The target was a DUF5666 domain-containing protein from Oceanirhabdus, possibly just one domain of it: MKMRHKVLFSTGLLFAGAALSGYFERNREDKVLVRGRVDKIFLDENRISEISVIGIKYDDTVKDKALIRLDNSTRIIRKFTNEIITSKCLKEDDLIEVIVEHDETDSNIIKPKKIILMT

The starting binder was an 83-residue minibinder: SNLSPEEITRRAREILADFLRENGMIPILRSVVSRINSAPPDDEAAQELRRELKEYLQMVAASKGVEADADILLALVEEIVAQ

A model of the two together, with the target as the first chain:
């Protein structure tokens, strides 16, 4: 039994998906909700479930502090290297940016689109 | 404030150097600076990377109580990572 041409299928799908996403995003600006340090880390069932973030207000940020809900799907990316990191690596005093979709800034529960780890 | 520009710069240099070394950022930022400096002047990705680096440095300095011009901070980090 021979494996055949799996790479072509995957490559084609990725290009088509990226092109469509770019054309249909009308308010494409993700927002930086908060830029600051991890102040406290809260656990639920031995997993990080929430973090508090304290920073200062910048022209491009929405808030100077926030409570952020995390789950297993939360993407954490190291700044500059773009390494994907698990939430287990977060610690107090880490510097982060919390990125949200444009319409998420008014939610009582802040679930990020992604977190950029700057340390 | 009675702080001279020279004193602000010296304090910012110490803060940046200490923070970047403590957090293992020297090799990463050396690479970032190299990418920025080696790119053509109209390279959009390098322009964005330079802007992102300046914002990062301002955040680091502000977290330690120092407000300094982003271009000054960028010049300082270029010196720090070259060493």
């Amino acid at each position: 039994m021979k494996m055949r041409h799996k790479v072509l299928f995957s490559t084609g799908l990725l290009f088509a998906g990226a092109a469509l996403s770019g054309y249909f995003e009308r308010n494409r600006e993700d927002k930086v909700l908060v830029r600051g340090r991890v102040d406290k880390i809260f656990l639920d069932e031995n997993r990080i479930s929430e973090i508090s973030v304290i920073g200062i207000k910048y022209d491009d940020t929405v808030k100077d502090k926030a409570l952020i809900r995390l789950d297993n799907s939360t993407r954490i990316i190291r700044k500059f290297t773009n390494e994907i990191i698990t939430s287990k690596c977060l610690k107090e005093d880490d510097l982060i940016e919390v990125i949200v979709e444009h319409d998420e800034t008014d939610s009582n529960i802040i679930k990020p689109k992604k977190i950029i780890l700057m340390t | 404030s009675n702080l001279s520009p020279e004193e602000i710069t010296r304090r910012a240099r110490e803060i940046l150097a200490d923070f970047l070394r403590e957090n293992g950022m020297i090799p990463i930022l050396r690479s970032v600076v190299s990418r920025i400096n080696s790119a053509p002047p109209d390279d959009e990705a390098a322009q964005e990377l330079r802007r992102e680096l300046k914002e990062y440095l301002q955040m680091v300095a502000a977290s330690k109580g120092v407000e300094a011009d982003a271009d000054i901070l960028l010049a300082l980090v270029e010196e720090i990572v070259a060493q």

The site combined strand residues of the target, including Arg35 and Leu95, with loop residues, including Lys79, Phe80, Thr81, Met118 and Thr119. The binder's Phe19, in helix 1, lay against Leu95 and Thr119, and its Asn23 and Met25 also touched Thr119. Its Ile28, Leu29 and Val32 in helix 2 and Leu49 and Tyr56 in helix 3 gathered around Phe80. Also in helix 3, Glu52 and Glu55 formed salt bridges to the target, and Met59 rested on Arg35, Leu95 and Met118.

All structures and binding effects described here were computed, not measured. Each variant carried mutations in the binder and was compared with the reference, the best design up to that point.

The first variant, with p.Ser31Arg and p.Tyr56Trp, probably bound less tightly than the starting design, according to the prediction. Ser31 had made no lasting contact, whereas Tyr56 had packed against the target's Phe80 and Met118 and hydrogen-bonded to the Met118 backbone. Tryptophan is bulkier and carries its donor in a different place, but no reliable pose emerged to show whether that mattered.

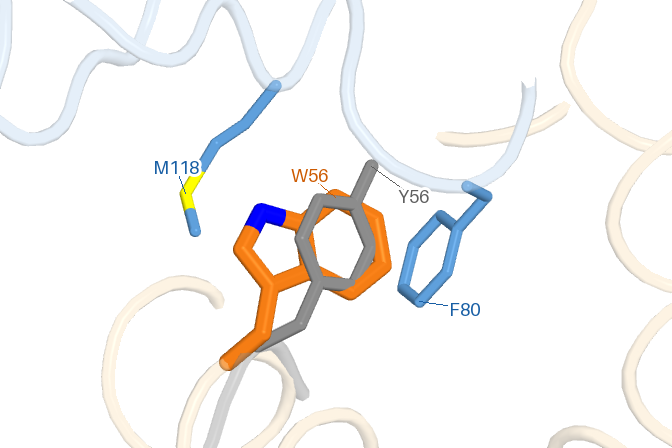
The p.Tyr56Trp mutation is laid onto the reference pose beside Phe80 and Met118, with the old side chain gray, the new one orange and target residues blue. These views use one predicted model apiece and draw its polar contacts as dashes; the description keeps to bonds found in a majority of the models.

For this binder, p.Leu29Ile with p.Glu52His was predicted to hinder binding. Leu29 had touched the target's Phe80, and Glu52 had paired with its Lys79. Isoleucine branches closer to the backbone and histidine has no negative charge, so either contact could have suffered. The variant could not be placed with confidence.

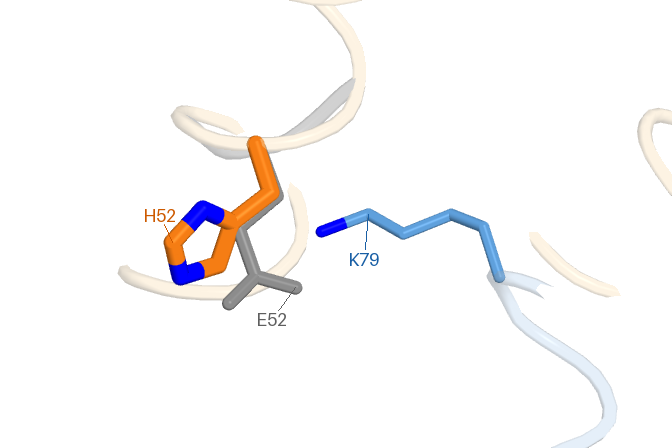
The p.Glu52His mutation is overlaid on the reference pose near the target's Lys79.

Introducing p.Val32Trp and p.Met59Arg gave looser predicted binding, with no dependable pose. A large ring replaced the small valine beside the target's Phe80, and a positive charge replaced the methionine lying on its Arg35, Leu95 and Met118. Crowding and repulsion from Arg35 were both plausible causes.

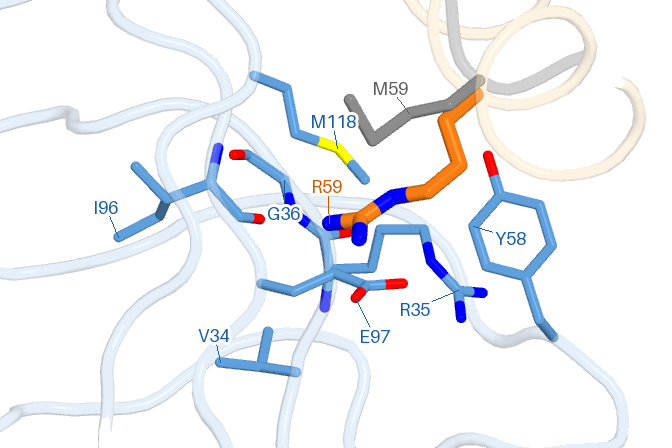
The p.Met59Arg mutation is overlaid on the reference pose among target residues including Arg35, Glu97 and Met118.

In the model, p.Val32Gly and p.Glu52Lys probably left the binder holding the target less tightly. Glycine removed the side chain that had met the target's Phe80, and it tends to destabilize helices. Lysine put a like charge where a salt bridge to the target's Lys79 had been. The resulting arrangement was uncertain.

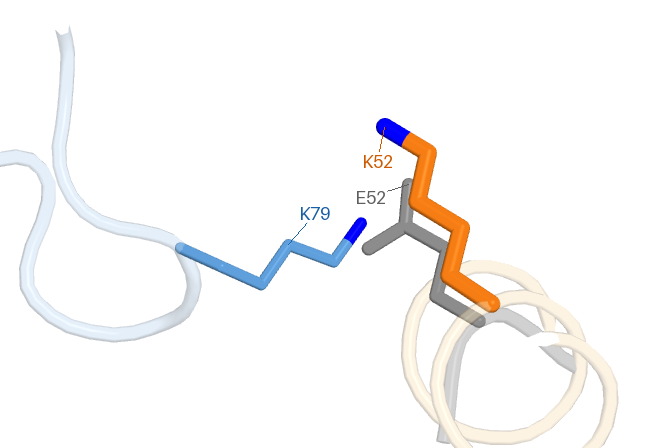
The p.Glu52Lys mutation is overlaid on the reference pose beside the target's Lys79.

The pair p.Met25Asn and p.Glu55Lys hindered predicted binding and yielded no trustworthy pose. Met25 had packed on the target's Thr119, a contact the shorter, polar asparagine might not keep. Glu55 had bridged to the target's Arg35 while sitting near its acidic Asp60 and Glu97, so reversing the charge could have eased one repulsion while creating another.

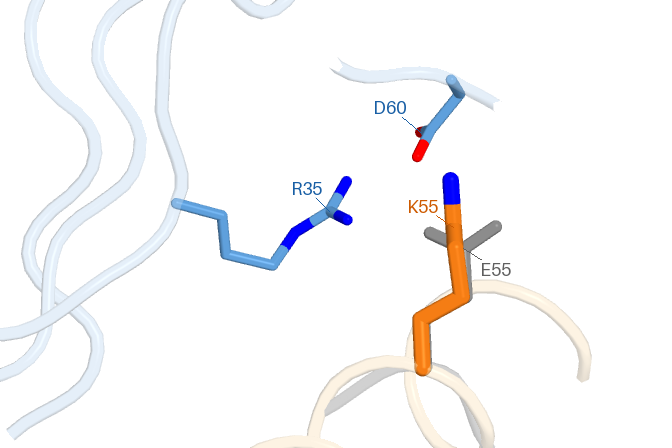
The p.Glu55Lys mutation is overlaid on the reference pose near the target's Arg35 and Asp60.

With p.Tyr56Gln and p.Met59Lys, the computed result was looser binding, and the binder's position was unresolved. Both original residues had covered the target's Met118, with Tyr56 also on Phe80 and Met59 on Leu95. Polar and charged replacements presumably suited this greasy surface poorly. The starting design remained the reference.

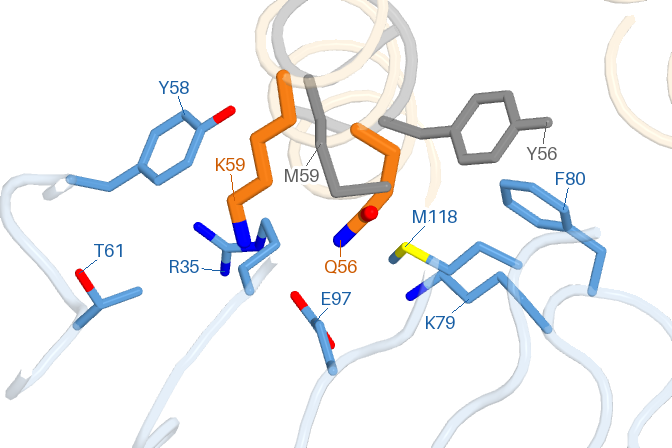
The p.Tyr56Gln and p.Met59Lys mutations are overlaid on the reference pose near target residues including Arg35, Phe80 and Met118.

Combining p.Ser31Arg with p.Met59Phe probably left the binder binding far more tightly, by the prediction. The pose shifted, and Phe59 kept methionine's contacts with the target's Arg35, Leu95 and Met118 while also reaching Gly36. A flat ring can lie close over a glycine, which has no side chain in the way. Arg31 made no steady contact, so the ring was the likelier cause, though it was not tested alone. Both mutations passed into the new reference.

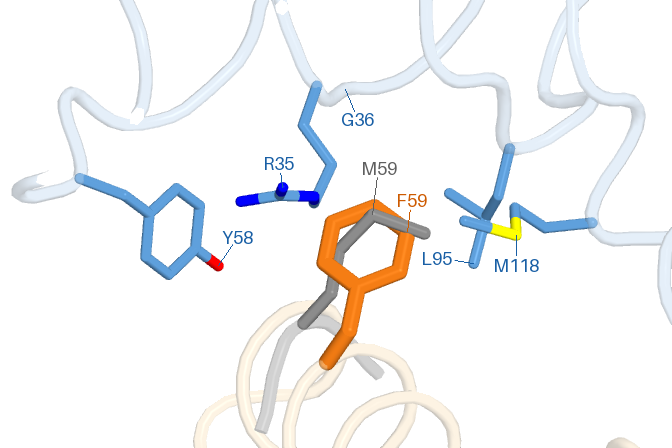
The p.Met59Phe mutation is shown with the target's Arg35, Gly36, Tyr58, Leu95 and Met118.

Against this reference, p.Phe59Leu with p.Ala68Val was predicted to hinder binding greatly. Leu59 still touched the target's Arg35, Leu95 and Met118 but no longer reached Gly36. Position 68, in a binder loop, stayed out of steady contact. The lost packing may have mattered, but so may an effect of valine on the loop's shape.

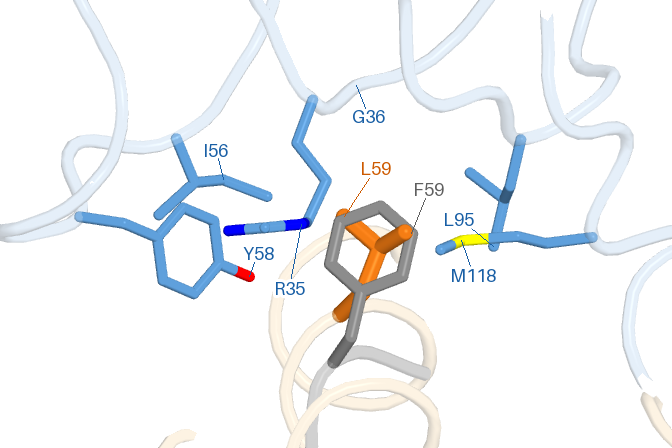
The p.Phe59Leu mutation is shown among target residues including Arg35, Gly36, Leu95 and Met118.

When p.Phe59Asp and p.Lys64Trp were introduced, predicted binding became much looser, and no credible pose was found. Lys64, in helix 3, had no steady contact to lose. Aspartate might seem a good partner for the target's Arg35, but it replaced a ring that also covered Leu95 and Met118, where burying a charge would probably be costly.

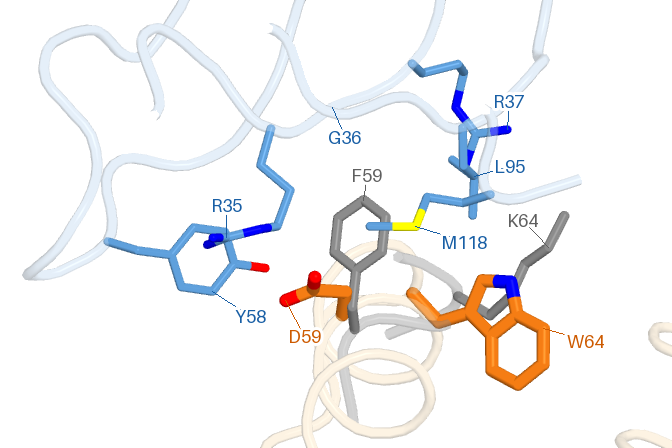
The p.Phe59Asp and p.Lys64Trp mutations are overlaid on the reference pose near target residues including Arg35, Arg37, Leu95 and Met118.

A variant with p.Glu52Lys and p.Tyr56Asn was modelled as probably binding far less tightly. In this reference Glu52 only grazed the target's Lys79 and Phe80, while Tyr56 still packed on Phe80 and Met118 and made its backbone hydrogen bond. Losing the ring was therefore a reasonable suspect, although the added positive charge could have contributed and the pose was too uncertain to tell.

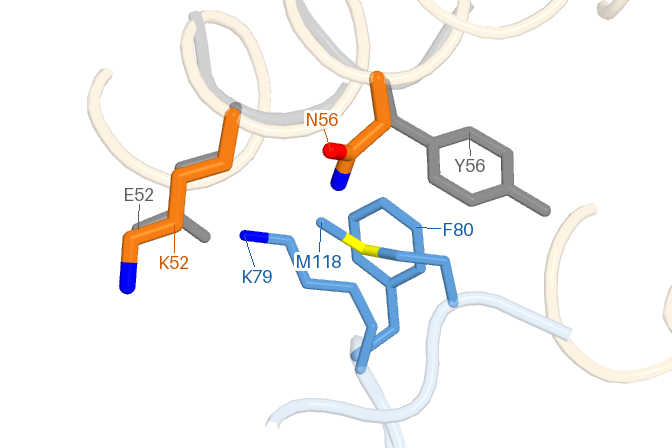
The p.Tyr56Asn and p.Glu52Lys mutations are overlaid on the reference pose with the target's Lys79, Phe80 and Met118.

For this binder, p.Gly24Asp with p.Phe59Asp severely hindered computed binding, again without a reliable pose. Gly24 lay in a loop and had no lasting target contact. Aspartate at 59 had now fared badly with two different partners, which suggested that the patch around the target's Leu95 and Met118 needed nonpolar cover.

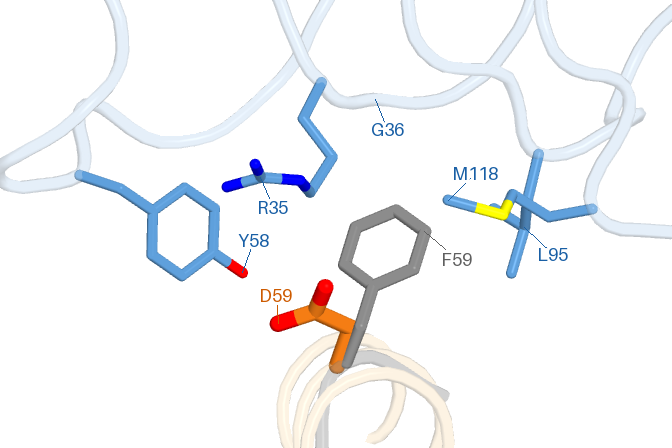
The p.Phe59Asp mutation is overlaid on the reference pose among target residues including Arg35, Gly36, Leu95 and Met118.

Introducing p.Phe19Tyr and p.Pro27Glu brought much tighter predicted binding. Tyr19 packed on the target's Leu95 and Thr119 just as phenylalanine had, and position 27 made no steady contact before or after. The pose shifted, however, and the binder's Phe59 gained the target's Ile56 and Ile96. The new hydroxyl, or the removal of proline from helix 2, may have helped the binder settle differently. Both mutations were carried forward.

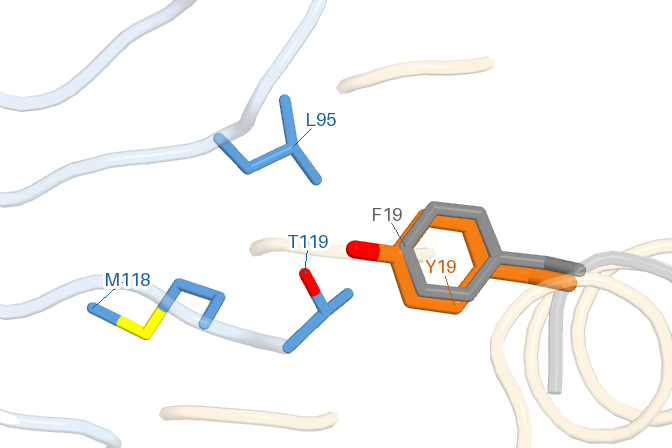
The p.Phe19Tyr mutation is shown with the target's Leu95, Met118 and Thr119.

Next, p.Tyr56Trp and p.Leu57Ala probably tightened binding, as computed. Trp56 retained the packing on the target's Phe80 and Met118 and the hydrogen bond to the Met118 backbone, and the binder's Glu52 now packed on Lys79. The binder's position 57 had no steady target contact in either form. The same tryptophan had appeared in the weaker first variant, so any benefit seemed to depend on its surroundings, perhaps the shifted pose or room freed by alanine. This variant became the reference.

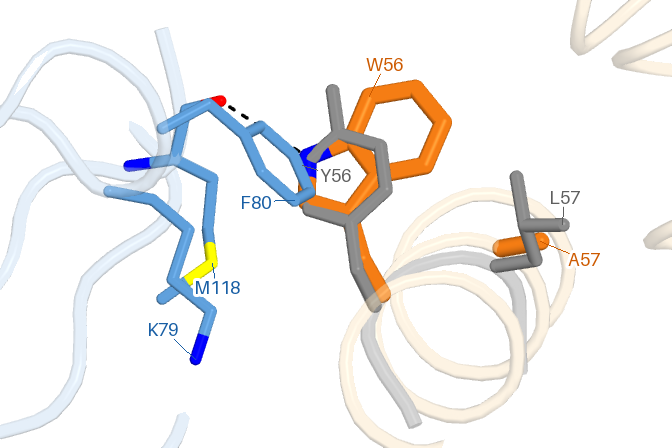
The p.Tyr56Trp and p.Leu57Ala mutations are shown with the target's Lys79, Phe80 and Met118.

Pairing p.Val32Met with p.Trp56Tyr was predicted to hinder binding sharply. Both new residues kept their predecessors' contacts, including the hydrogen bond. The losses came nearby, where the binder's Leu49 and Leu53 left the target's Phe80 and its Glu52 left Lys79. A longer side chain at 32, a smaller ring at 56, or both may have disturbed the fit around Phe80.

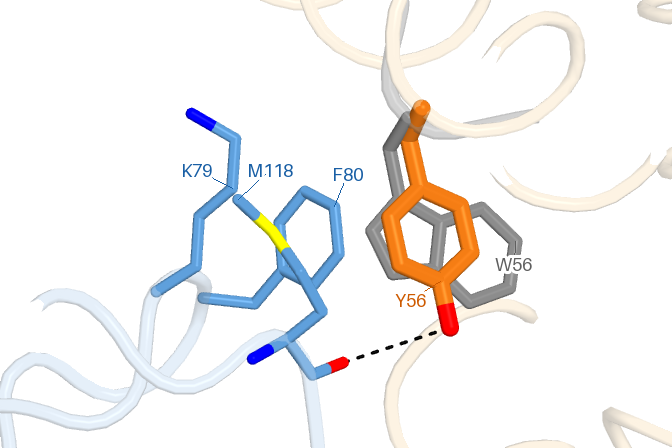
The p.Trp56Tyr mutation is shown with the target's Lys79, Phe80 and Met118.

With p.Ile26Arg and p.Glu44Pro, predicted binding held about steady. Neither position, in helices 2 and 3 respectively, touched the target consistently before or after, which may explain why such drastic substitutions were tolerated. The binder's Met25 gained a contact with the target's Met118 to no evident benefit, and the reference stayed.

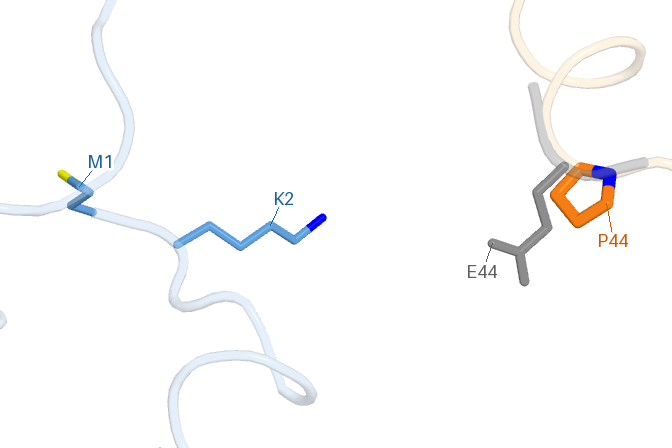
The p.Glu44Pro mutation is shown with the target's Met1 and Lys2.

The model indicated that p.Arg51Ser and p.Ala62Leu probably left binding about as tight as before. Position 51 made no steady contact, and Leu62, in helix 3, leaned on the target's Lys57 as alanine had. The extra bulk found no new partner, and neither mutation was kept.

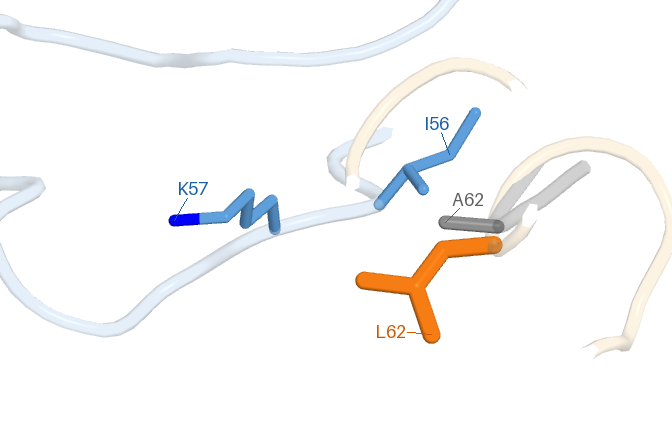
The p.Ala62Leu mutation is shown beside the target's Ile56 and Lys57.

For this binder, p.Tyr19Gln with p.Phe59Tyr greatly hindered predicted binding. Gln19 lost the target's Leu95 and only brushed Thr119. In a shifted pose, Tyr59 kept the target's Arg35 and Met118 and met its Tyr58, but gave up Gly36, Ile56, Leu95 and Ile96. The binder's Glu52 and Ala62 also lost their lysine partners. Both mutations added polarity beside Leu95, a plausible cause that could not be assigned to either alone.

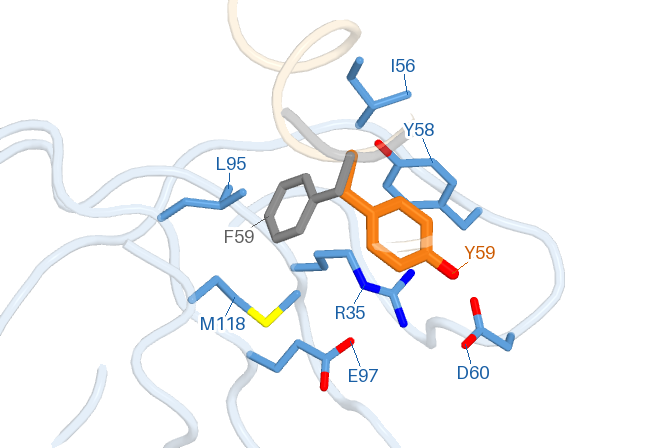
The p.Phe59Tyr mutation is shown among target residues including Arg35, Ile56, Tyr58, Leu95 and Met118.

Introducing p.Glu44Asp and p.Phe59Leu gave roughly unchanged predicted binding. Position 44 remained out of steady contact. Leu59 lost the target's Gly36 and Ile96 but kept Arg35, Ile56, Leu95 and Met118 and added Lys57, which also formed a salt bridge with the binder's Glu67. These gains may have offset the losses. Leucine had fared much worse alongside p.Ala68Val in an earlier reference, so its cost apparently depended on context. The reference kept Phe59.

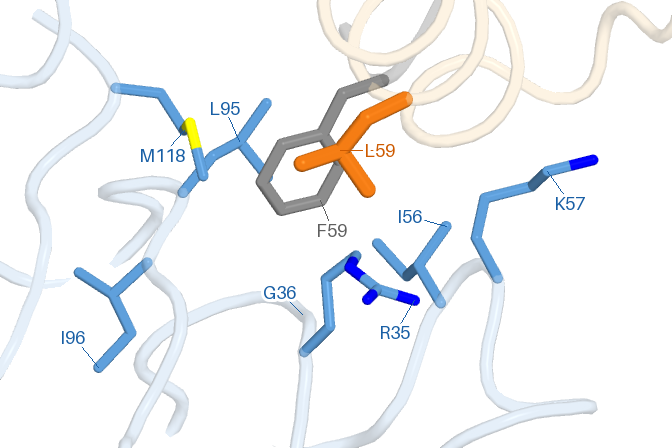
The p.Phe59Leu mutation is shown among target residues including Arg35, Ile56, Lys57, Leu95 and Met118.

By the prediction, p.Leu29Phe and p.Glu52Tyr probably left the binder binding far less tightly. Leu29 had packed on the target's Phe80 and Glu52 on the adjacent Lys79. Two added rings may have overcrowded that loop, though there was no dependable pose to confirm it.

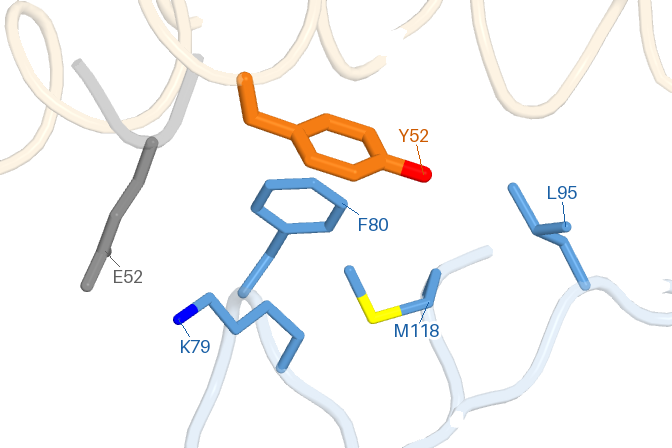
The p.Glu52Tyr mutation is overlaid on the reference pose near target residues including Lys79 and Phe80.

The best design overall carried p.Phe19Tyr, p.Pro27Glu, p.Ser31Arg, p.Tyr56Trp, p.Leu57Ala and p.Met59Phe. It was predicted to bind far better than the starting design, through a confidently modelled interface. Its sequence was: SNLSPEEITRRAREILADYLRENGMIEILRRVVSRINSAPPDDEAAQELRRELKEWAQFVAASKGVEADADILLALVEEIVAQ

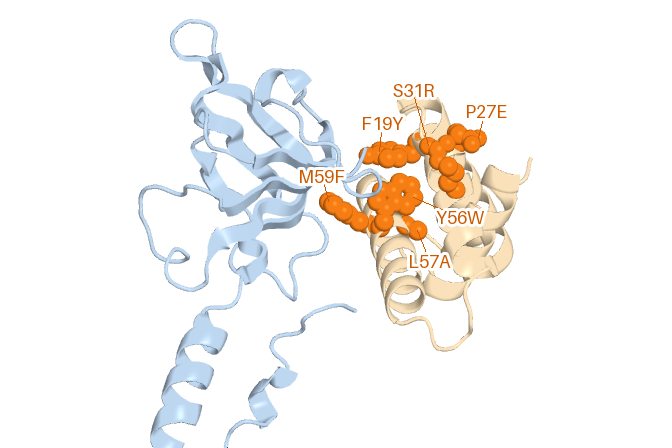
The whole final complex is shown with the target pale blue, the binder pale orange and the side chains that differ from the start as orange spheres.

Taken together, the predictions favored a binder that covered two neighboring, largely nonpolar patches of this target, although paired mutations made each single-position preference an inference. On the patch formed by the target's Arg35, Gly36, Ile56, Leu95, Ile96 and Met118, they favored a hydrophobic residue at binder position 59, with phenylalanine best supported and leucine tolerated in one setting. An aromatic ring at binder position 19, tyrosine in the best design, covered the target's Leu95 and Thr119.

Around the target's Phe80, the predictions favored the binder's aliphatic Leu29, Val32, Leu49 and Leu53, together with an aromatic residue at 56 able to hydrogen-bond to the Met118 backbone. In the best design that was tryptophan, accompanied by Ala57. Glutamate at 52, beside the target's Lys79, was never improved upon.

The changes to avoid, on the computed evidence, were charged or more polar side chains at binder position 59, loss of the ring at 19 or 56, resizing the residues at 29 and 32, and reversing the charge at 52 or 55.